# Fitting a Minibinder to the Ribonuclease P Protein

The surface covered by this 67-residue minibinder spans several strands, neighboring helices and connecting loops, mixing exposed hydrophobic side chains with lysines and arginines. It belongs to the ribonuclease P protein component of a Flavobacteriales bacterium.

Target sequence: MATFRKHEHLCRRLLIQEVFTTGRAVHDHPFKLVGKKLALPTVAPAQVAFSVPKRGMKRAVDRNRIKRLMREAYRQNKPNLYERLGTEGLQYAWLLIYQGKAGITYSEVEQKISRSLDRWMKEHG

Starting binder sequence: MSFEEFEQLVREAAEYMEESDPATAGLLKSLADRVGQSDLSEADKDDLRRQIAQIFFDFWDVDAVNQ

All structures here are computed, and each binding outcome is a prediction from a modeled interface, not a measurement. Every mutant is made from, and compared with, the template: the best design so far. Residues belong to the binder unless identified as the target's.

## The binder's ends and helices 1 and 3

M1->V + D63->L, within the binding region, is predicted to strongly disfavor binding. V1 gains contact with target F20 and V34 but lacks methionine's backbone hydrogen bond to target T22. L63 keeps a backbone bond to target F50 but cannot form the salt bridge to target R71. The pairing leaves the responsible change unclear.

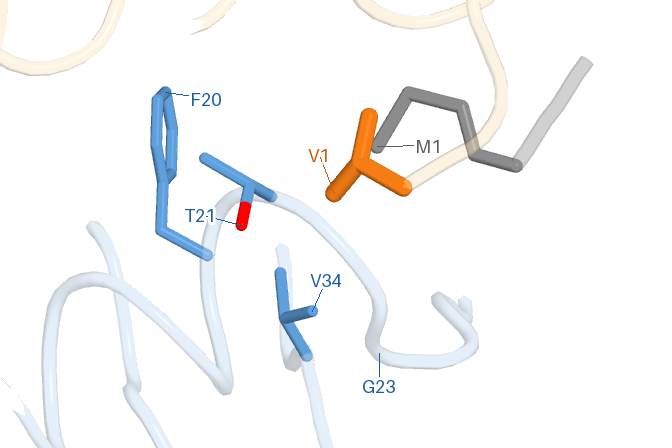
M1->V near target F20, T21, G23 and V34, with the old binder laid onto the new pose, the old side chain gray, the new orange and target residues blue. The close-ups each come from a single predicted structure, whose polar contacts are dashed; a bond that most other predictions lack is treated as absent in the text.

When introduced into the binder, A13->S + F56->Q greatly impairs predicted binding. Position 13 only grazes the target in either form. F56 lies against target F20, L95 and I97, whereas glutamine reaches only target F20. A polar amide is probably a poor cover for this hydrophobic patch.

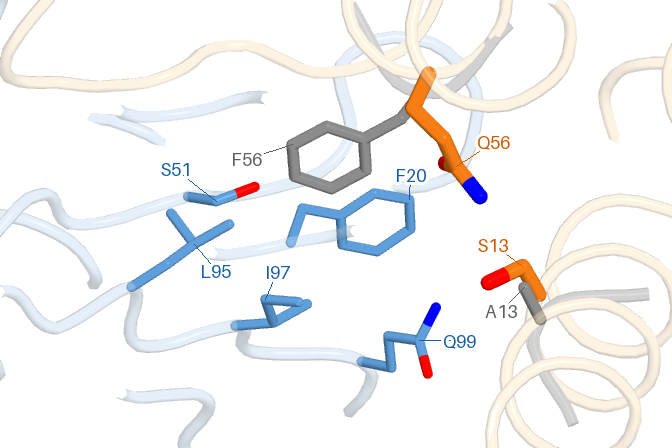
A13->S + F56->Q with target F20, S51, L95, I97 and Q99.

Per the model, W60->E + D61->K probably lowers affinity sharply. In the template, W60 covers target S51, V52, P53, I97 and Q99, while D61 forms salt bridges with target R63 and K67. The mutant cannot be placed reliably, plausibly because it loses a broad ring and brings positive charge to a basic site.

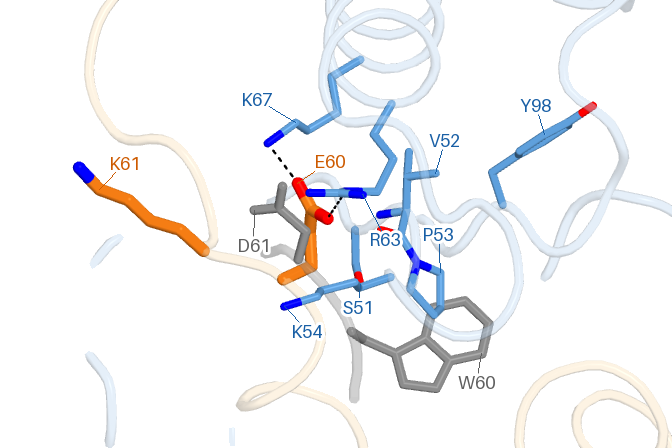
W60->E + D61->K with target S51 through K54, R63 and K67.

If D21->R + F56->A is engineered into the binder, the target is expected to find it a much looser partner. The salt bridge from D21 to target R55 disappears, alanine scarcely reaches target F20, and the binder shifts. Both the charge reversal and the lost hydrophobic bulk may contribute.

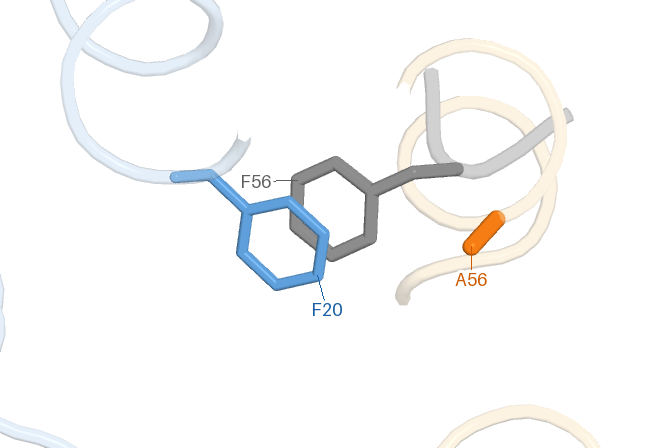
F56->A beside target F20, with the old binder laid onto the new pose.

## The C-terminal loop and the helical face

For W60->N + A64->W, predicted binding is lower. Asparagine only brushes the surface that W60 covers. W64 extends alanine's contact with target C11 to target R13 and I16, but this apparently does not make up for the missing ring at position 60.

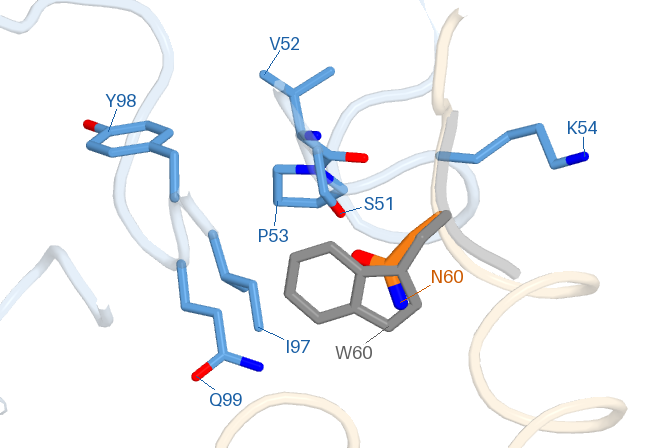
W60->N with target S51 through K54 and I97 through Q99.

V62->A, within the binding region, strongly disfavors binding in the model. Valine rests against target S51, and with alanine no dependable binding arrangement emerges. As the only mutation, it suggests that the branched side chain helps seat the loop despite its modest contact.

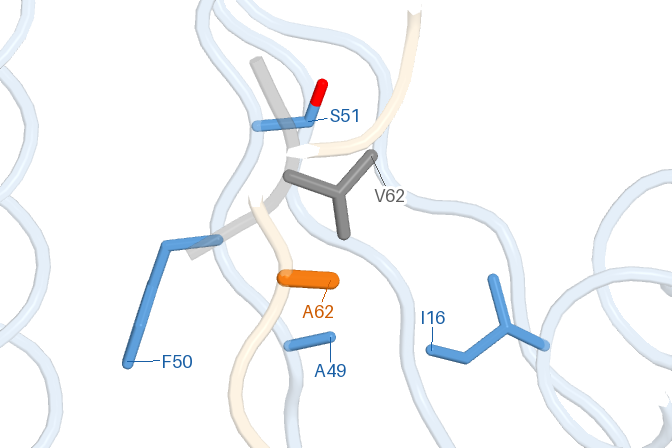
V62->A with target I16, A49, F50 and S51.

Introducing L9->A + R49->W greatly impairs predicted binding. In the template, L9 touches target F20 and K32, and R49 lies along target T21 and T22, hydrogen bonding to the former's backbone. The mutant's placement is uncertain, so lost packing and a lost polar contact both remain possible causes.

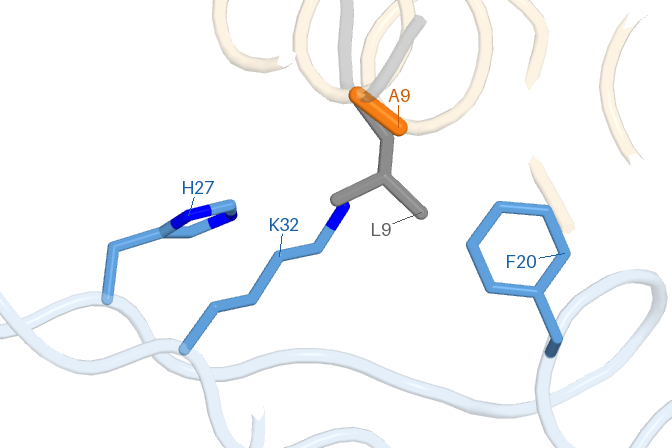
L9->A with target F20, H27 and K32.

Per the model, F6->Q + F57->Q probably lowers affinity by a wide margin. F6 normally meets target T21, and F57 lies across target R13, I16 and Q17. No trustworthy complex results, perhaps because glutamines cannot replace aromatic faces against this target helix.

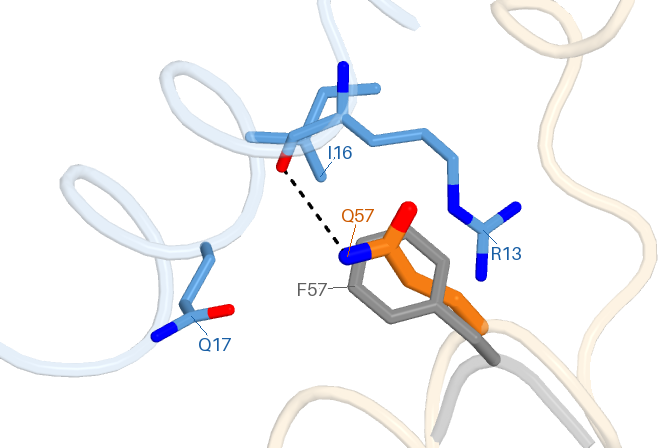
F57->Q with target R13, I16 and Q17.

If D63->K is engineered in, the target is predicted to find the binder an essentially unchanged partner. Lysine gives up the salt bridge to target R71 and the backbone bond to target F50, touching target H9 instead. Those polar contacts therefore seem dispensable, or are offset by repacking around target F20. The starting design remains the template.

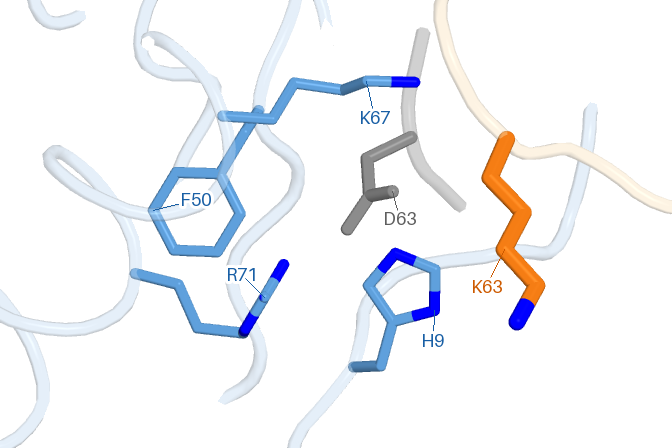
D63->K with target H9, F50, K67 and R71.

## Helices 1 and 2 and the loops

For A32->L, predicted binding is higher. Neither side chain holds a steady target contact from this position in helix 2, so direct contacts do not explain the gain. Elsewhere, A53 and F57 gain contact with target F20, hinting that leucine adjusts how the helices sit. This mutant becomes the template.

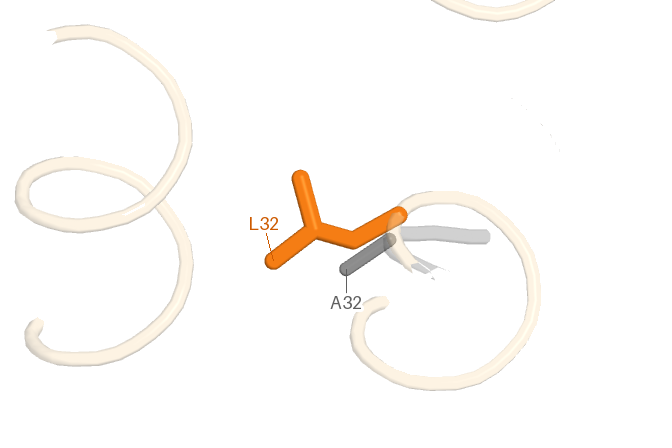
A32->L, with no target residue close enough to be drawn.

Y16->L, within the binding region, is predicted to strongly disfavor binding. Tyrosine reaches target P53, G56, Q99 and G100 and hydrogen bonds to the backbone of the last. Leucine keeps none of these contacts, presumably because it is shorter and has no hydroxyl.

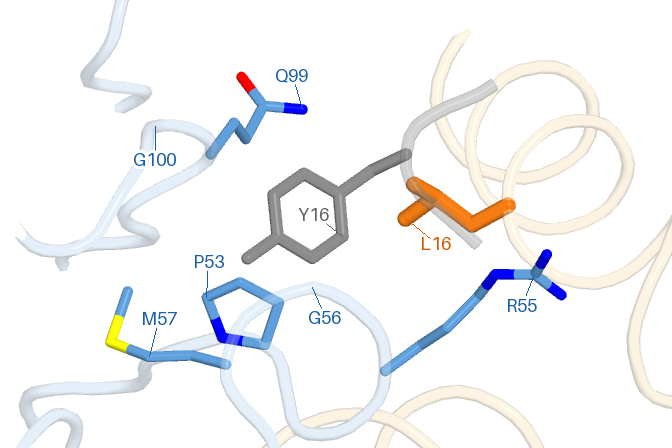
Y16->L with target P53, G56, Q99 and G100.

When introduced into the template, M1->V + E5->L impairs predicted binding. Valine loses methionine's contacts with target T22 and G23. L5 trades a salt bridge to target R24 for contacts with target A25 and H27, which seem insufficient to cover the losses.

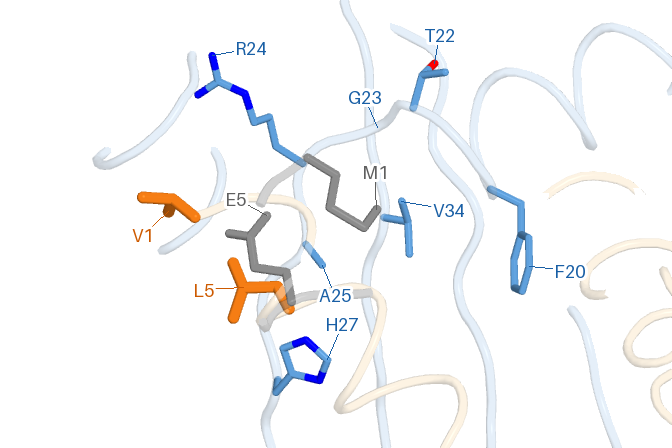
M1->V + E5->L with target T22 through A25 and H27.

Per the model, E5->L + V65->E probably lowers affinity substantially. The salt bridge to target R24 again disappears, leaving L5 against target A25. E65 makes a backbone bond to target C11, which valine only grazes, while D63 loses its bonds to target F50 and R71. Neither mutation can be blamed alone.

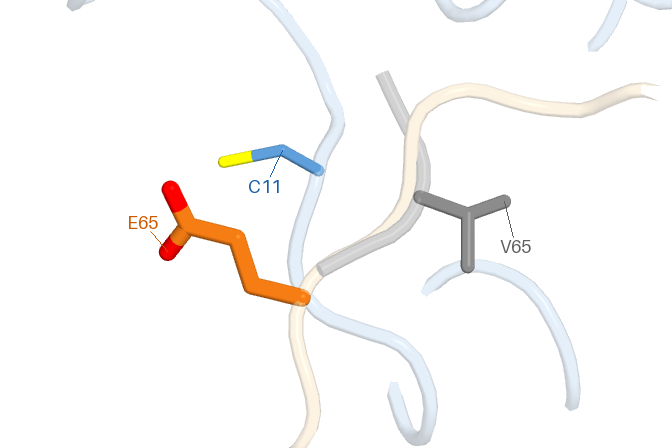
V65->E beside target C11, with the old binder laid onto the new pose.

If D21->N + P22->E is engineered in, the target is expected to find the binder a tighter partner. N21 replaces the salt bridge to target R55 with a hydrogen bond to its backbone, and position 22 has no lasting contact before or after. The binder shifts, bringing L28 and K29 of helix 2 onto target F20 as F6 leaves it. The altered loop may permit this new seating, and both mutations enter the template.

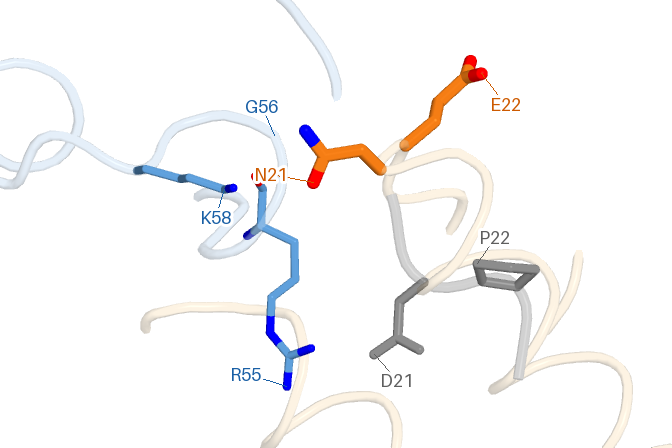
D21->N + P22->E near target R55, G56 and K58, with the old binder laid onto the new pose.

For K29->L + A64->I, computed binding is higher. L29 gives up lysine's hydrogen bonds to the target backbone but lies against target F20, K32 and V34, where a nonpolar side chain plausibly fits better than another positive charge. I64 reaches target R13, whereas alanine only skims target H9, and V65 gains a backbone bond to target C11. The contributions cannot be separated, and both mutations are carried forward.

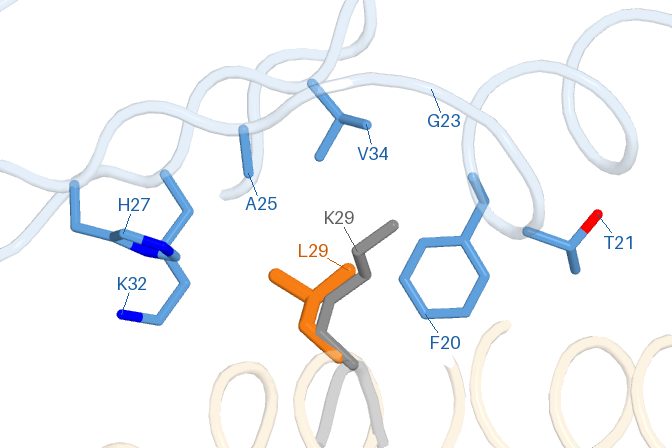
K29->L with target F20, G23, K32 and V34.

## Helix 3 and the loop beyond it

E22->R + F56->I is predicted to strongly disfavor binding. E22 has no steady target contact, while F56 sits among target F20, S51, L95 and I97. The mutant has no reliable placement. Exchanging a flat ring for a shorter, branched side chain is the likelier cause, although the charge reversal may also matter.

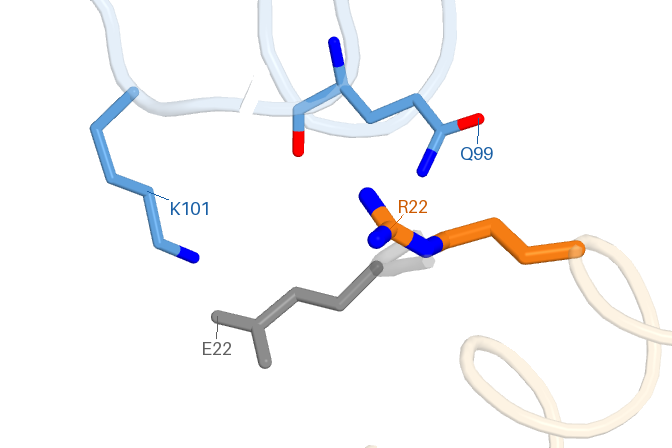
E22->R near target Q99 and K101, with the mutant laid onto the template's pose.

When introduced into the template, W60->Y + V65->F greatly impairs predicted binding. W60 spans target S51, V52, P53 and I97 and hydrogen bonds to the backbone of target Y98, while V65 adjoins target C11. The model finds no convincing complex. Tyrosine may not match tryptophan's geometry, or phenylalanine may crowd the loop.

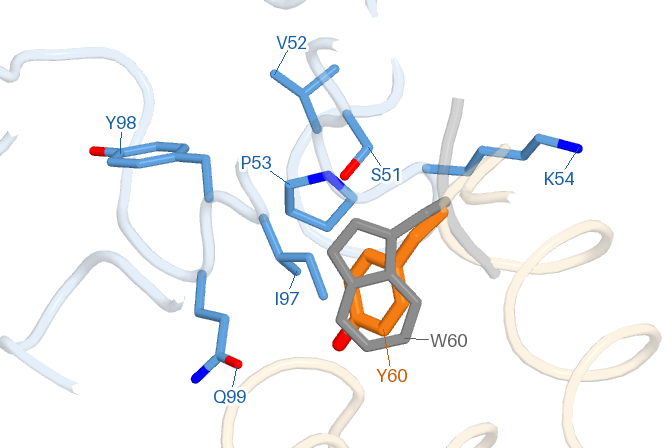
W60->Y near target S51, P53, I97 and Y98, with the mutant laid onto the template's pose.

Per the model, R50->P + W60->F probably lowers affinity steeply. R50 has only a glancing contact with target Q17, but proline could disrupt helix 3. Phenylalanine lacks the ring NH with which W60 can bond to target Y98. With the mutant's position unresolved, either explanation is possible.

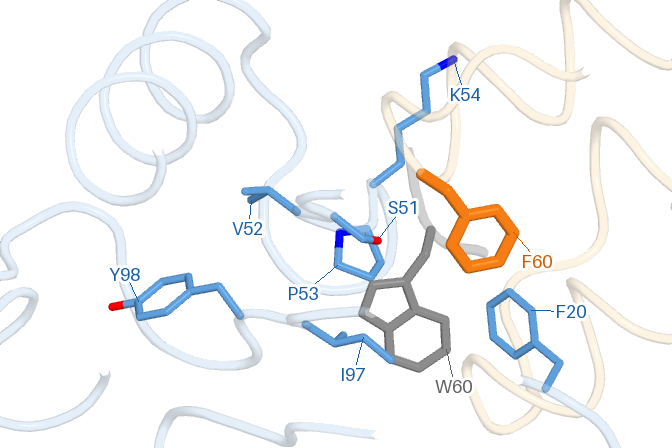
W60->F with target S51, V52, P53, I97 and Y98.

If F56->I + D63->E is engineered in, the target is predicted to find the binder a far looser partner. No well-defined complex emerges. Glutamate preserves the charge that D63 presents to target K67, and an earlier template tolerates even lysine there, so suspicion falls on removing the F56 ring from its hydrophobic patch.

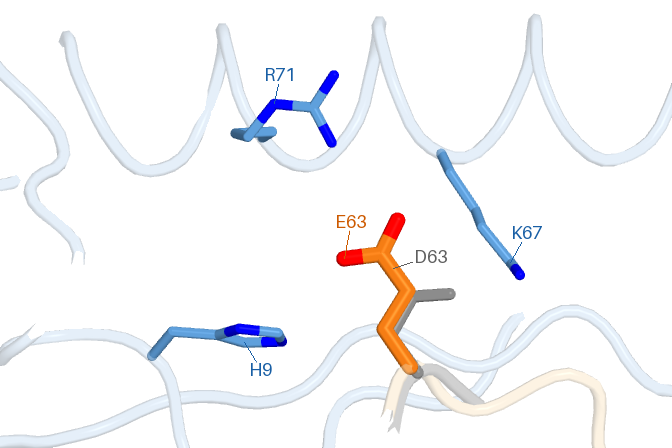
D63->E with target H9, K67 and R71.

## The interface as a whole

The best design combines D21->N + P22->E + K29->L + A32->L + A64->I. Its predicted binding is far better than that of the starting design, and its interface is modeled with confidence.

Final binder sequence: MSFEEFEQLVREAAEYMEESNEATAGLLLSLLDRVGQSDLSEADKDDLRRQIAQIFFDFWDVDIVNQ

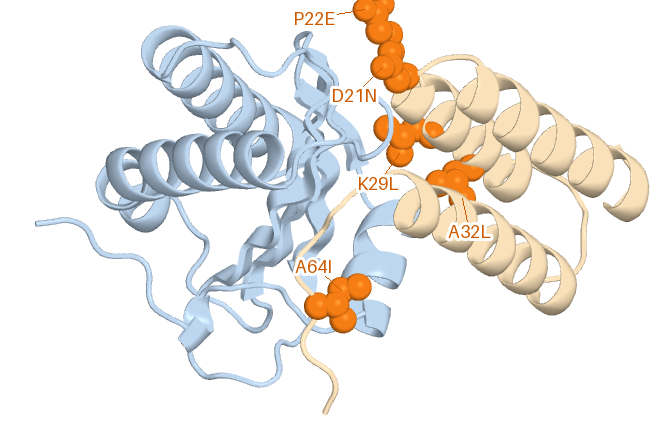
The final complex, with the target pale blue, the binder pale orange and side chains that differ from the start as orange spheres.

The predictions favor a hydrophobic cover for target F20, V34, L95 and I97, supplied by F56 and the helix 2 leucines at 28, 29 and 32. Beside it, they favor aromatic F57 against target R13, I16 and Q17, tryptophan at 60 across target S51 through P53, and valine at 62. Acidic D61 complements target R63 and K67, while backbone bonds from F59, D61 and V65 secure the end of helix 3 and its loop. Much of this evidence comes from paired mutations, so individual assignments are inferences.

Contacts at the edge appear more adaptable. Position 63 tolerates charge reversal in the starting design, and E18 pairs with target R55 in the final one. Y16 matters in the earlier pose, although it is not among the main final contacts.

The predictions argue against replacing the rings at 56, 57 and 60, even with another aromatic at 60, and against shortening V62, making position 61 positive or placing proline in helix 3. They favor keeping that aromatic core intact and adding nonpolar contact around it.